# Side-chain replacements in a minibinder against NirD

The site on NirD, the small subunit of Shewanella nitrite reductase, poses a mixed chemical problem. Strand backbone, hydrophobic side chains and polar loops bearing an arginine lie close together, and a binder must cover the greasy surface while compensating any polar groups it strips of water. Here a 92-residue minibinder is varied, and each candidate is made from, and compared with, the best design so far. All structures and binding outcomes are computed predictions, not measurements.

Target sequence: MSWINICDEKALPSFGGIAAWIENRAIAIFNLKEQGLFAICNTDPATGVSLLSRGLICELEGDIFVASPLHKQHYSLTNGQCIEDANLSVLLYRVRCENGRVWVQPTSEAIDSLSSGS

Starting binder sequence: EYKLIEQVEPIVEIDGDEYVLVISKAIGQDLFMVELKNLTKNPERIYSDLGGDLPPLTDEQKAAIKKAFDLIKNGASEEEIKEAVKEILKLL

A model of the two together, with the target as the first chain:
């Protein structure tokens, strides 16, 4: 699947996230300003509930994380790993800003890149 | 296609059980997805007007969900939110 134009960059809260429903799942997109844009699966794997776009952005040990609103699980926005439980992770998606617009690639290849190795 | 969504995630205690109700609303449309999870006992139910393989919402369910969503977005009290969530639970 190709890139999908999601929104104007200004629609993203600074140091916060928004969710986009694409086909049958939600993708969380986070705006970290100078550090760039990040996109992950919106489902918190600890609970199975889709709400990670509502989480708080944290910097810990030189990496950036989202903290789940329900529990204190922290998922890395750069590699998807959970700090608190090595068995938990989230899928990452490619995201970029071009000419003030946010684009996400929600392809099965992007979905599979962390789970299967490429 | 895609839809941008807004989410609210009230947590309420009802009859000794703790629930989270995640309500997702498509921006600019009255289309909802609701995820109900009993955090104490771990059953989960998901309904969606957003498409996919999920059960659709009835008109009555949608009305109750929209009311709760609007109350939460407008800063309603915890008691108002709890009562609105109870109404949704009766319909799911």

1. Q: Binder Y2, in a loop, rests against target I4, N5 and I6 and hydrogen-bonds to the backbone of the last two. What does Y2R do? A: It gives a much poorer predicted binder, with no reliable placement on the target. Arginine probably cannot reproduce the fit of a flat aromatic ring against this strand. Y2 stays.

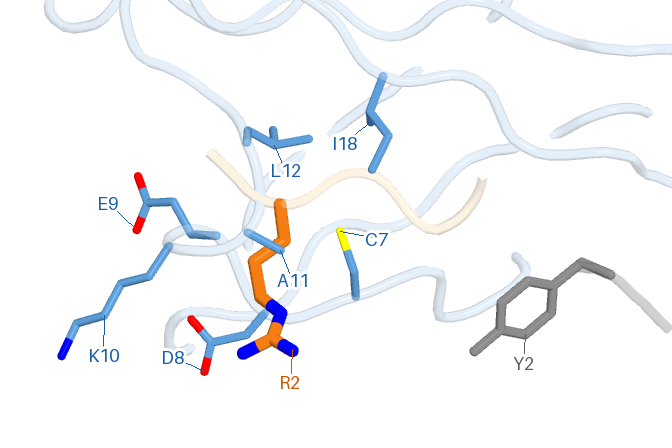
Y2R is laid onto the earlier pose near target C7, L12 and I18, with the old side chain gray, the new one orange and target residues blue. The close-ups each come from a single predicted structure, whose polar contacts are dashed; a bond that most other predictions lack is treated as absent in the text.

2. Q: Binder I5, in the first strand, touches target A19 and shares a backbone hydrogen bond with it. How does I5L fare? A: This candidate is a better predicted binder, and L5 is carried forward. Leucine keeps both interactions and also reaches target W21, although binder L4 loses contact with target I6. Branching farther from the backbone likely helps the side chain meet the indole ring.

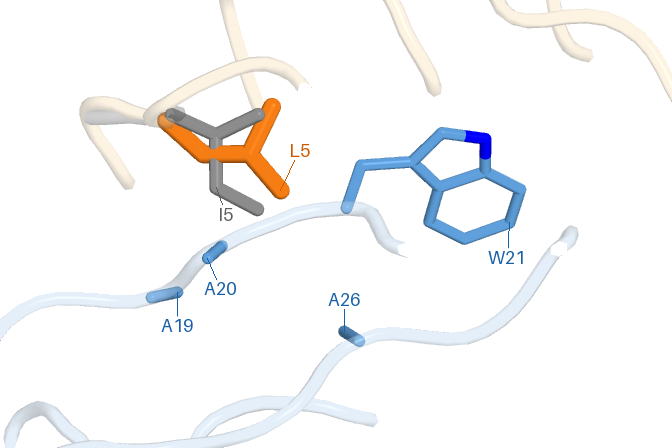
I5L is shown with target A19, A20, W21 and A26.

3. Q: Binder K3, in the first strand, pairs its backbone with target W21, while loop residue G51 grazes target W21 and N24. What follows from K3R with G51S? A: Predicted binding is about the same, and neither is kept. R3 preserves the backbone pairing, and binder S51 and D53 gain hydrogen bonds to target N24. Such bonds may do little more than replace bonds to water.

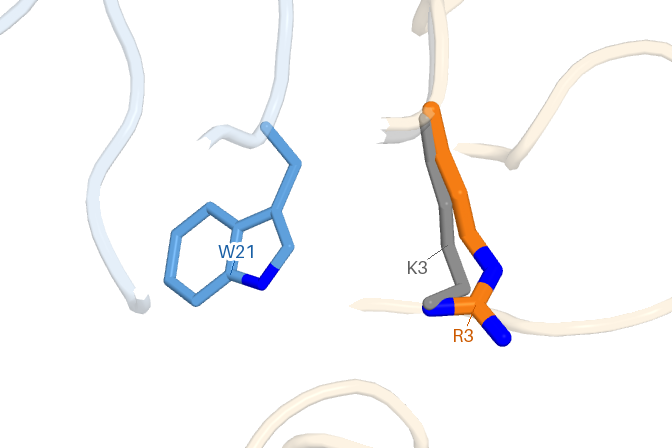
K3R is shown beside target W21.

4. Q: Binder loop residue I27 brushes target I18. Binder E35, in the fourth strand, lies against target V49 and S50 and hydrogen-bonds to the S50 backbone. What happens with I27T and E35L? A: The pair makes a much poorer predicted binder and is dropped. No trustworthy bound structure emerges. Leucine cannot form that hydrogen bond and threonine offers less hydrophobic surface, but neither replacement can be blamed alone.

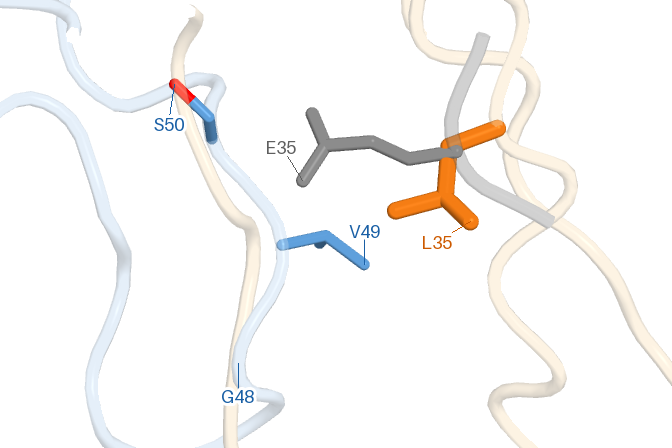
E35L is laid onto the earlier pose beside target G48, V49 and S50.

5. Q: With binder I27 still skimming target I18, and E35 still against target V49 and S50, what do I27F and E35D do? A: The result is a comparable predicted binder, which is not adopted. F27 settles against I18, while the shorter D35 loses the hydrogen bond and scarcely reaches target G48, V49 and S50. Binder Q7 also meets target A19. A gain at one position may offset a loss at the other.

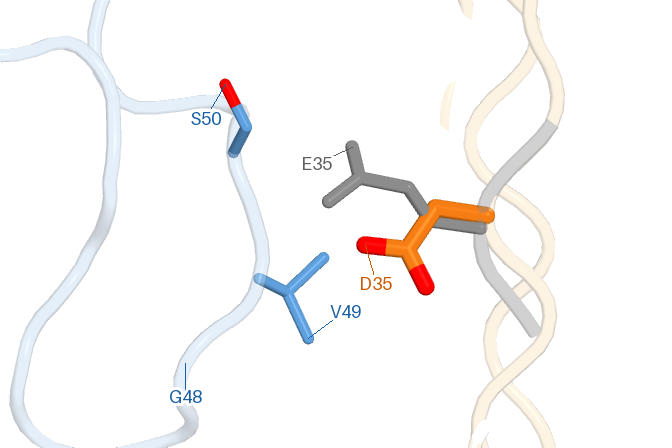
E35D is shown with target G48, V49 and S50.

6. Q: Binder L5 pairs its backbone with target A19 and presses against A19 and W21. What is the effect of L5G? A: A much poorer predicted binder results, with its position on the target uncertain. Glycine removes the hydrophobic side chain and makes the backbone more flexible, which probably undermines the strand pairing too. L5 remains.

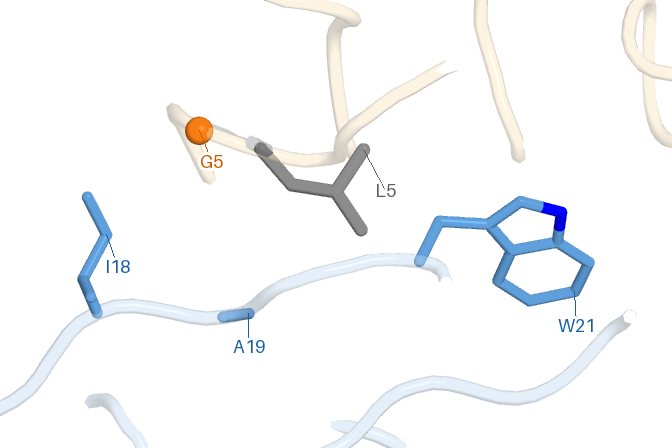
L5G is laid onto the earlier pose near target I18, A19 and W21.

7. Q: Binder L4, in the first strand, contacts target I18 and A20, and binder E35 meets target V49 and S50. How do L4P and E35H fare together? A: Predicted binding hardly changes, and both are left behind. P4 only skims target I6, A19 and A20, while H35 touches V49 without the hydrogen bond to S50. Binder Y2 gains contact with target I22, but the contacts do not clearly explain why these losses are tolerated.

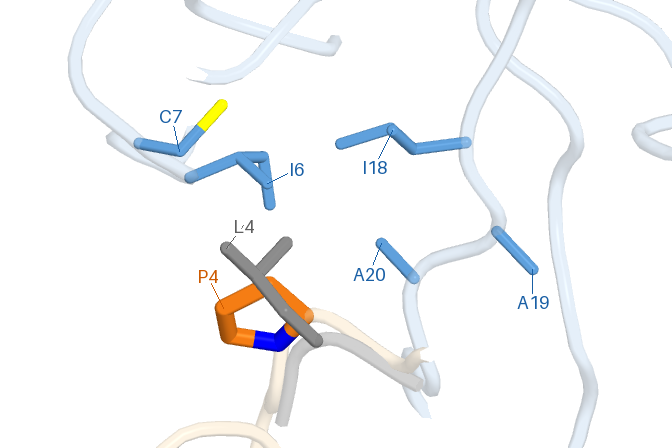
L4P is shown with target I6, C7, I18, A19 and A20.

8. Q: Binder V20, in the third strand, sits against target L70. What does V20M do? A: It yields a poorer predicted binder, so valine stays. Methionine touches target L51 as well as L70, and binder L39 reaches L70, but binder Q7 loses its hydrogen bonds to target N42 and R54. The longer side chain may shift the interface at the expense of those bonds.

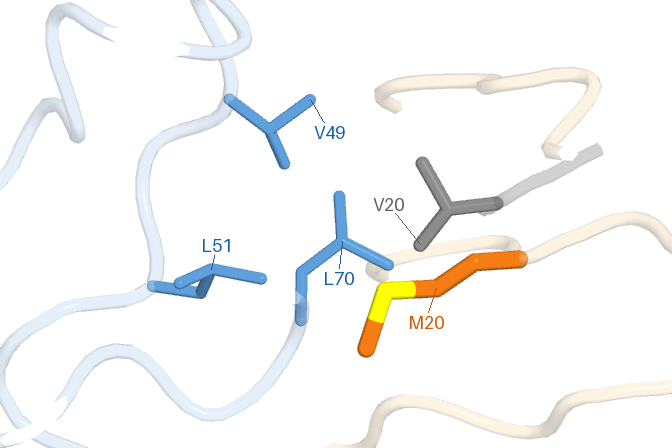
V20M is shown with target V49, L51 and L70.

9. Q: Binder Q7, in the first strand, hydrogen-bonds to target N42, S53 and the S50 backbone. It also lies against target R54 and bonds to it through its own backbone. What comes of Q7E? A: The candidate is a much poorer predicted binder, with no dependable bound arrangement, and is discarded. Glutamate has nearly the same shape, but its charged side chain cannot donate hydrogen bonds. This polar cluster likely needs the neutral amide, which both donates and accepts.

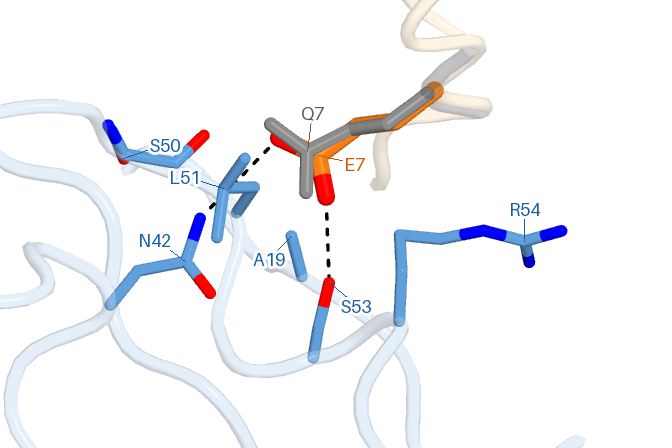
Q7E is shown with target N42, S50, S53 and R54.

10. Q: Binder E9, in a loop, rests on target R54 and forms a salt bridge with it. How does E9R compare? A: It is a much poorer predicted binder and is not kept. Its contacts cannot be assigned with confidence, but reversing the charge plausibly turns attraction to R54 into repulsion.

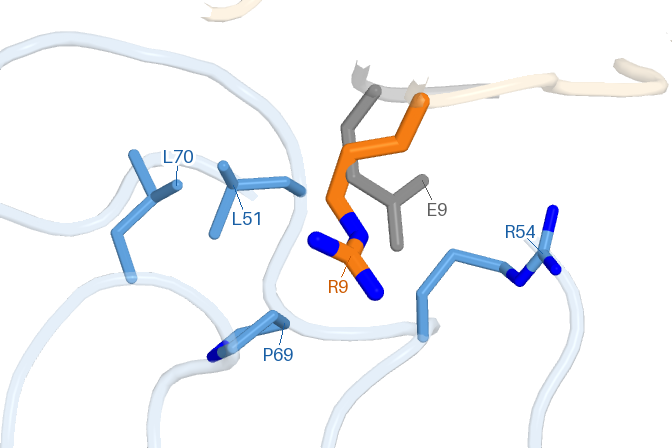
E9R is shown with target L51, R54, P69 and L70.

11. Q: Binder loop residue L39 makes only glancing contact with target T47. What does L39V do? A: The replacement makes a poorer predicted binder, so L39 stays. Valine has no consistent contact with the target, and binder E35 no longer rests on target V49. Leucine may help indirectly by positioning nearby interface residues.

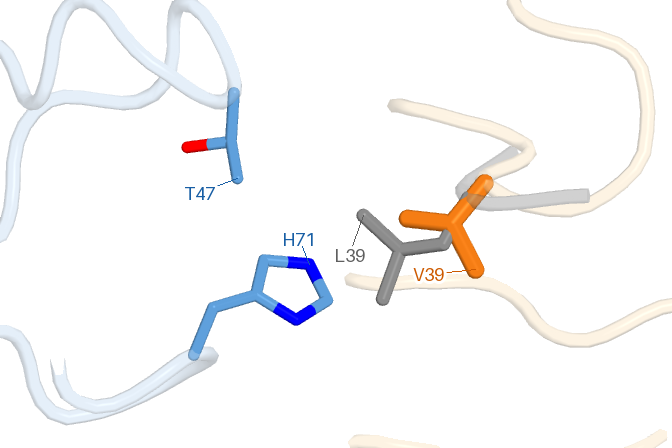
L39V is shown with target T47 and H71.

12. Q: Binder E35 touches target V49 and S50 and hydrogen-bonds to the S50 backbone. What happens with E35Y alone? A: A poorer predicted binder emerges and is set aside. Tyrosine still touches both residues but lacks the hydrogen bond. The D35 and H35 candidates also lack it and hold level, albeit with partner replacements, so the bulk of tyrosine may contribute.

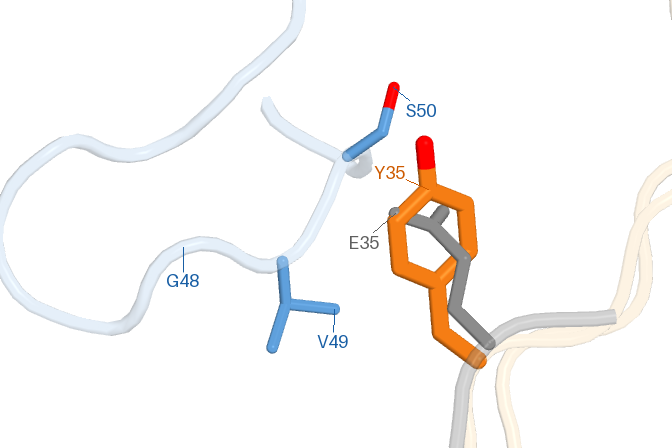
E35Y is shown with target G48, V49 and S50.

13. Q: Binder K3 engages target W21 only through a backbone hydrogen bond. What is the effect of K3Y? A: This is a better predicted binder, and it becomes the best design so far. Y3 keeps the backbone bond and adds side-chain contact with W21. Packing between the aromatic side chains probably outweighs the contacts lost between binder Y2 and target N5, and between binder E35 and target S50.

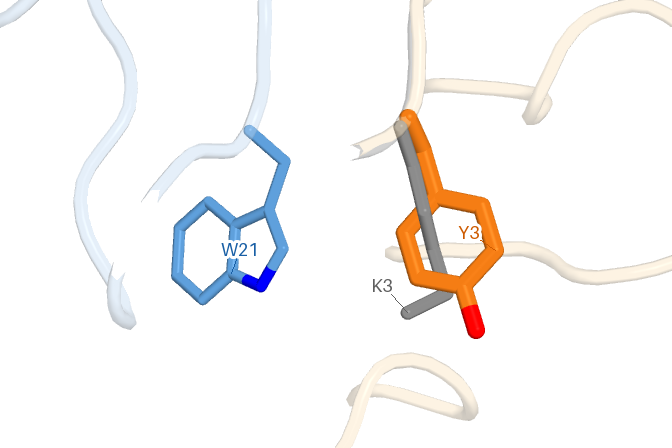
K3Y is shown beside target W21.

14. Q: In the best design so far, binder V20 touches target V49 and L70. How does V20F fare? A: Phenylalanine gives a poorer predicted binder and is not retained. It adds contact with target L51, while binder E35 shifts its packing from target V49 to S50 and binder L5 meets target A20. As with methionine, the extra bulk may disturb an already snug fit.

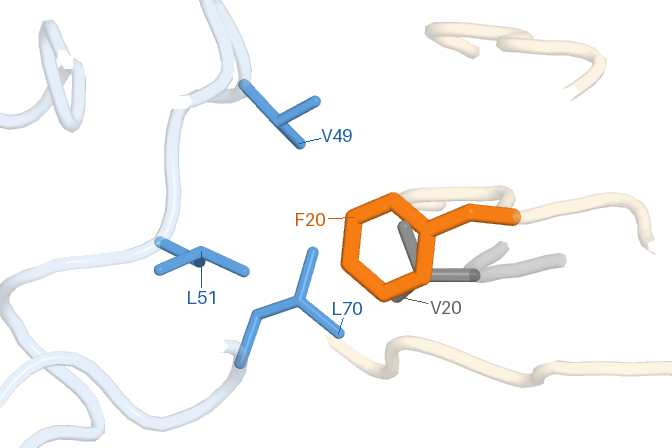
V20F is shown with target V49, L51 and L70.

15. Q: Binder E9 has its salt bridge to target R54, and binder E44, in the fifth strand, lightly touches target T47 and G48. What do E9H and E44L do together? A: They produce a much better predicted binder, and both are carried forward. H9 lies against target L51 and R54 without the salt bridge, and L44 covers G48. Binder L5 and E35 gain contact with target A20 and S50 respectively, while binder V20 loses target V49. Trading carboxylates for side chains that are easier to bury may explain the gain, though the two contributions cannot be separated.

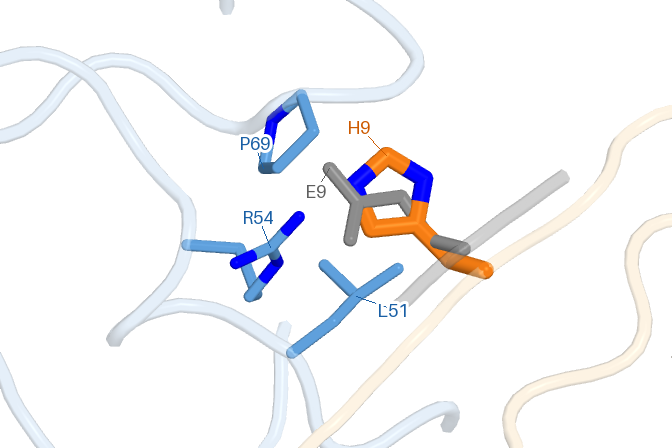
E9H is shown with target L51, R54 and P69.

16. Q: Binder V20 now rests only on target L70. What follows from V20L? A: The candidate is a poorer predicted binder, and valine is retained. Leucine reaches target V49 as well as L70, but binder I11, V22 and K37 lose contact with target L70, L51 and V49 respectively. Even one extra carbon seems to displace neighbors from this patch.

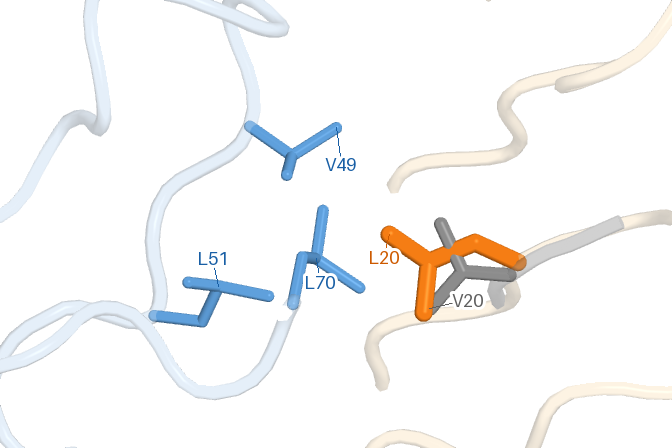
V20L is shown with target V49, L51 and L70.

The best design overall carries I5L, K3Y, E9H and E44L. It is a much better predicted binder than the start, and its interface is modelled with confidence.

Final binder sequence: EYYLLEQVHPIVEIDGDEYVLVISKAIGQDLFMVELKNLTKNPLRIYSDLGGDLPPLTDEQKAAIKKAFDLIKNGASEEEIKEAVKEILKLL

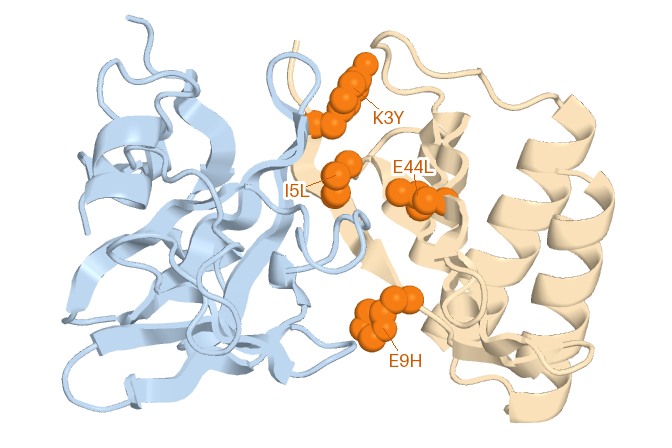
The final complex is shown with the target pale blue, the binder pale orange and the side chains that differ from the start as orange spheres.

Against NirD, the predictions favor a binder strand whose backbone pairs with target A19 and W21, with tyrosine at binder position 3 and leucine at 5 both meeting the W21 side chain. They also favor tyrosine at binder position 2, against target I4 and I6, and glutamine at 7, bonding to target N42, S50 and S53.

Over the target's V49, L51 and L70, they favor the aliphatic group of binder I11, V20 and V22, with position 20 kept compact. Binder E35 and K37 supply hydrogen bonds to the target's loop backbone, and leucine is preferred to valine at 39. Histidine at 9 and leucine at 44 are favored as a pair, so a salt bridge to target R54 appears dispensable.

The predictions disfavor arginine at binder positions 2 and 9, glycine at 5, glutamate at 7, larger side chains at 20, tyrosine at 35, and threonine at 27 combined with leucine at 35. An added contact is most likely to help predicted binding when the surrounding packing and hydrogen bonds remain largely intact.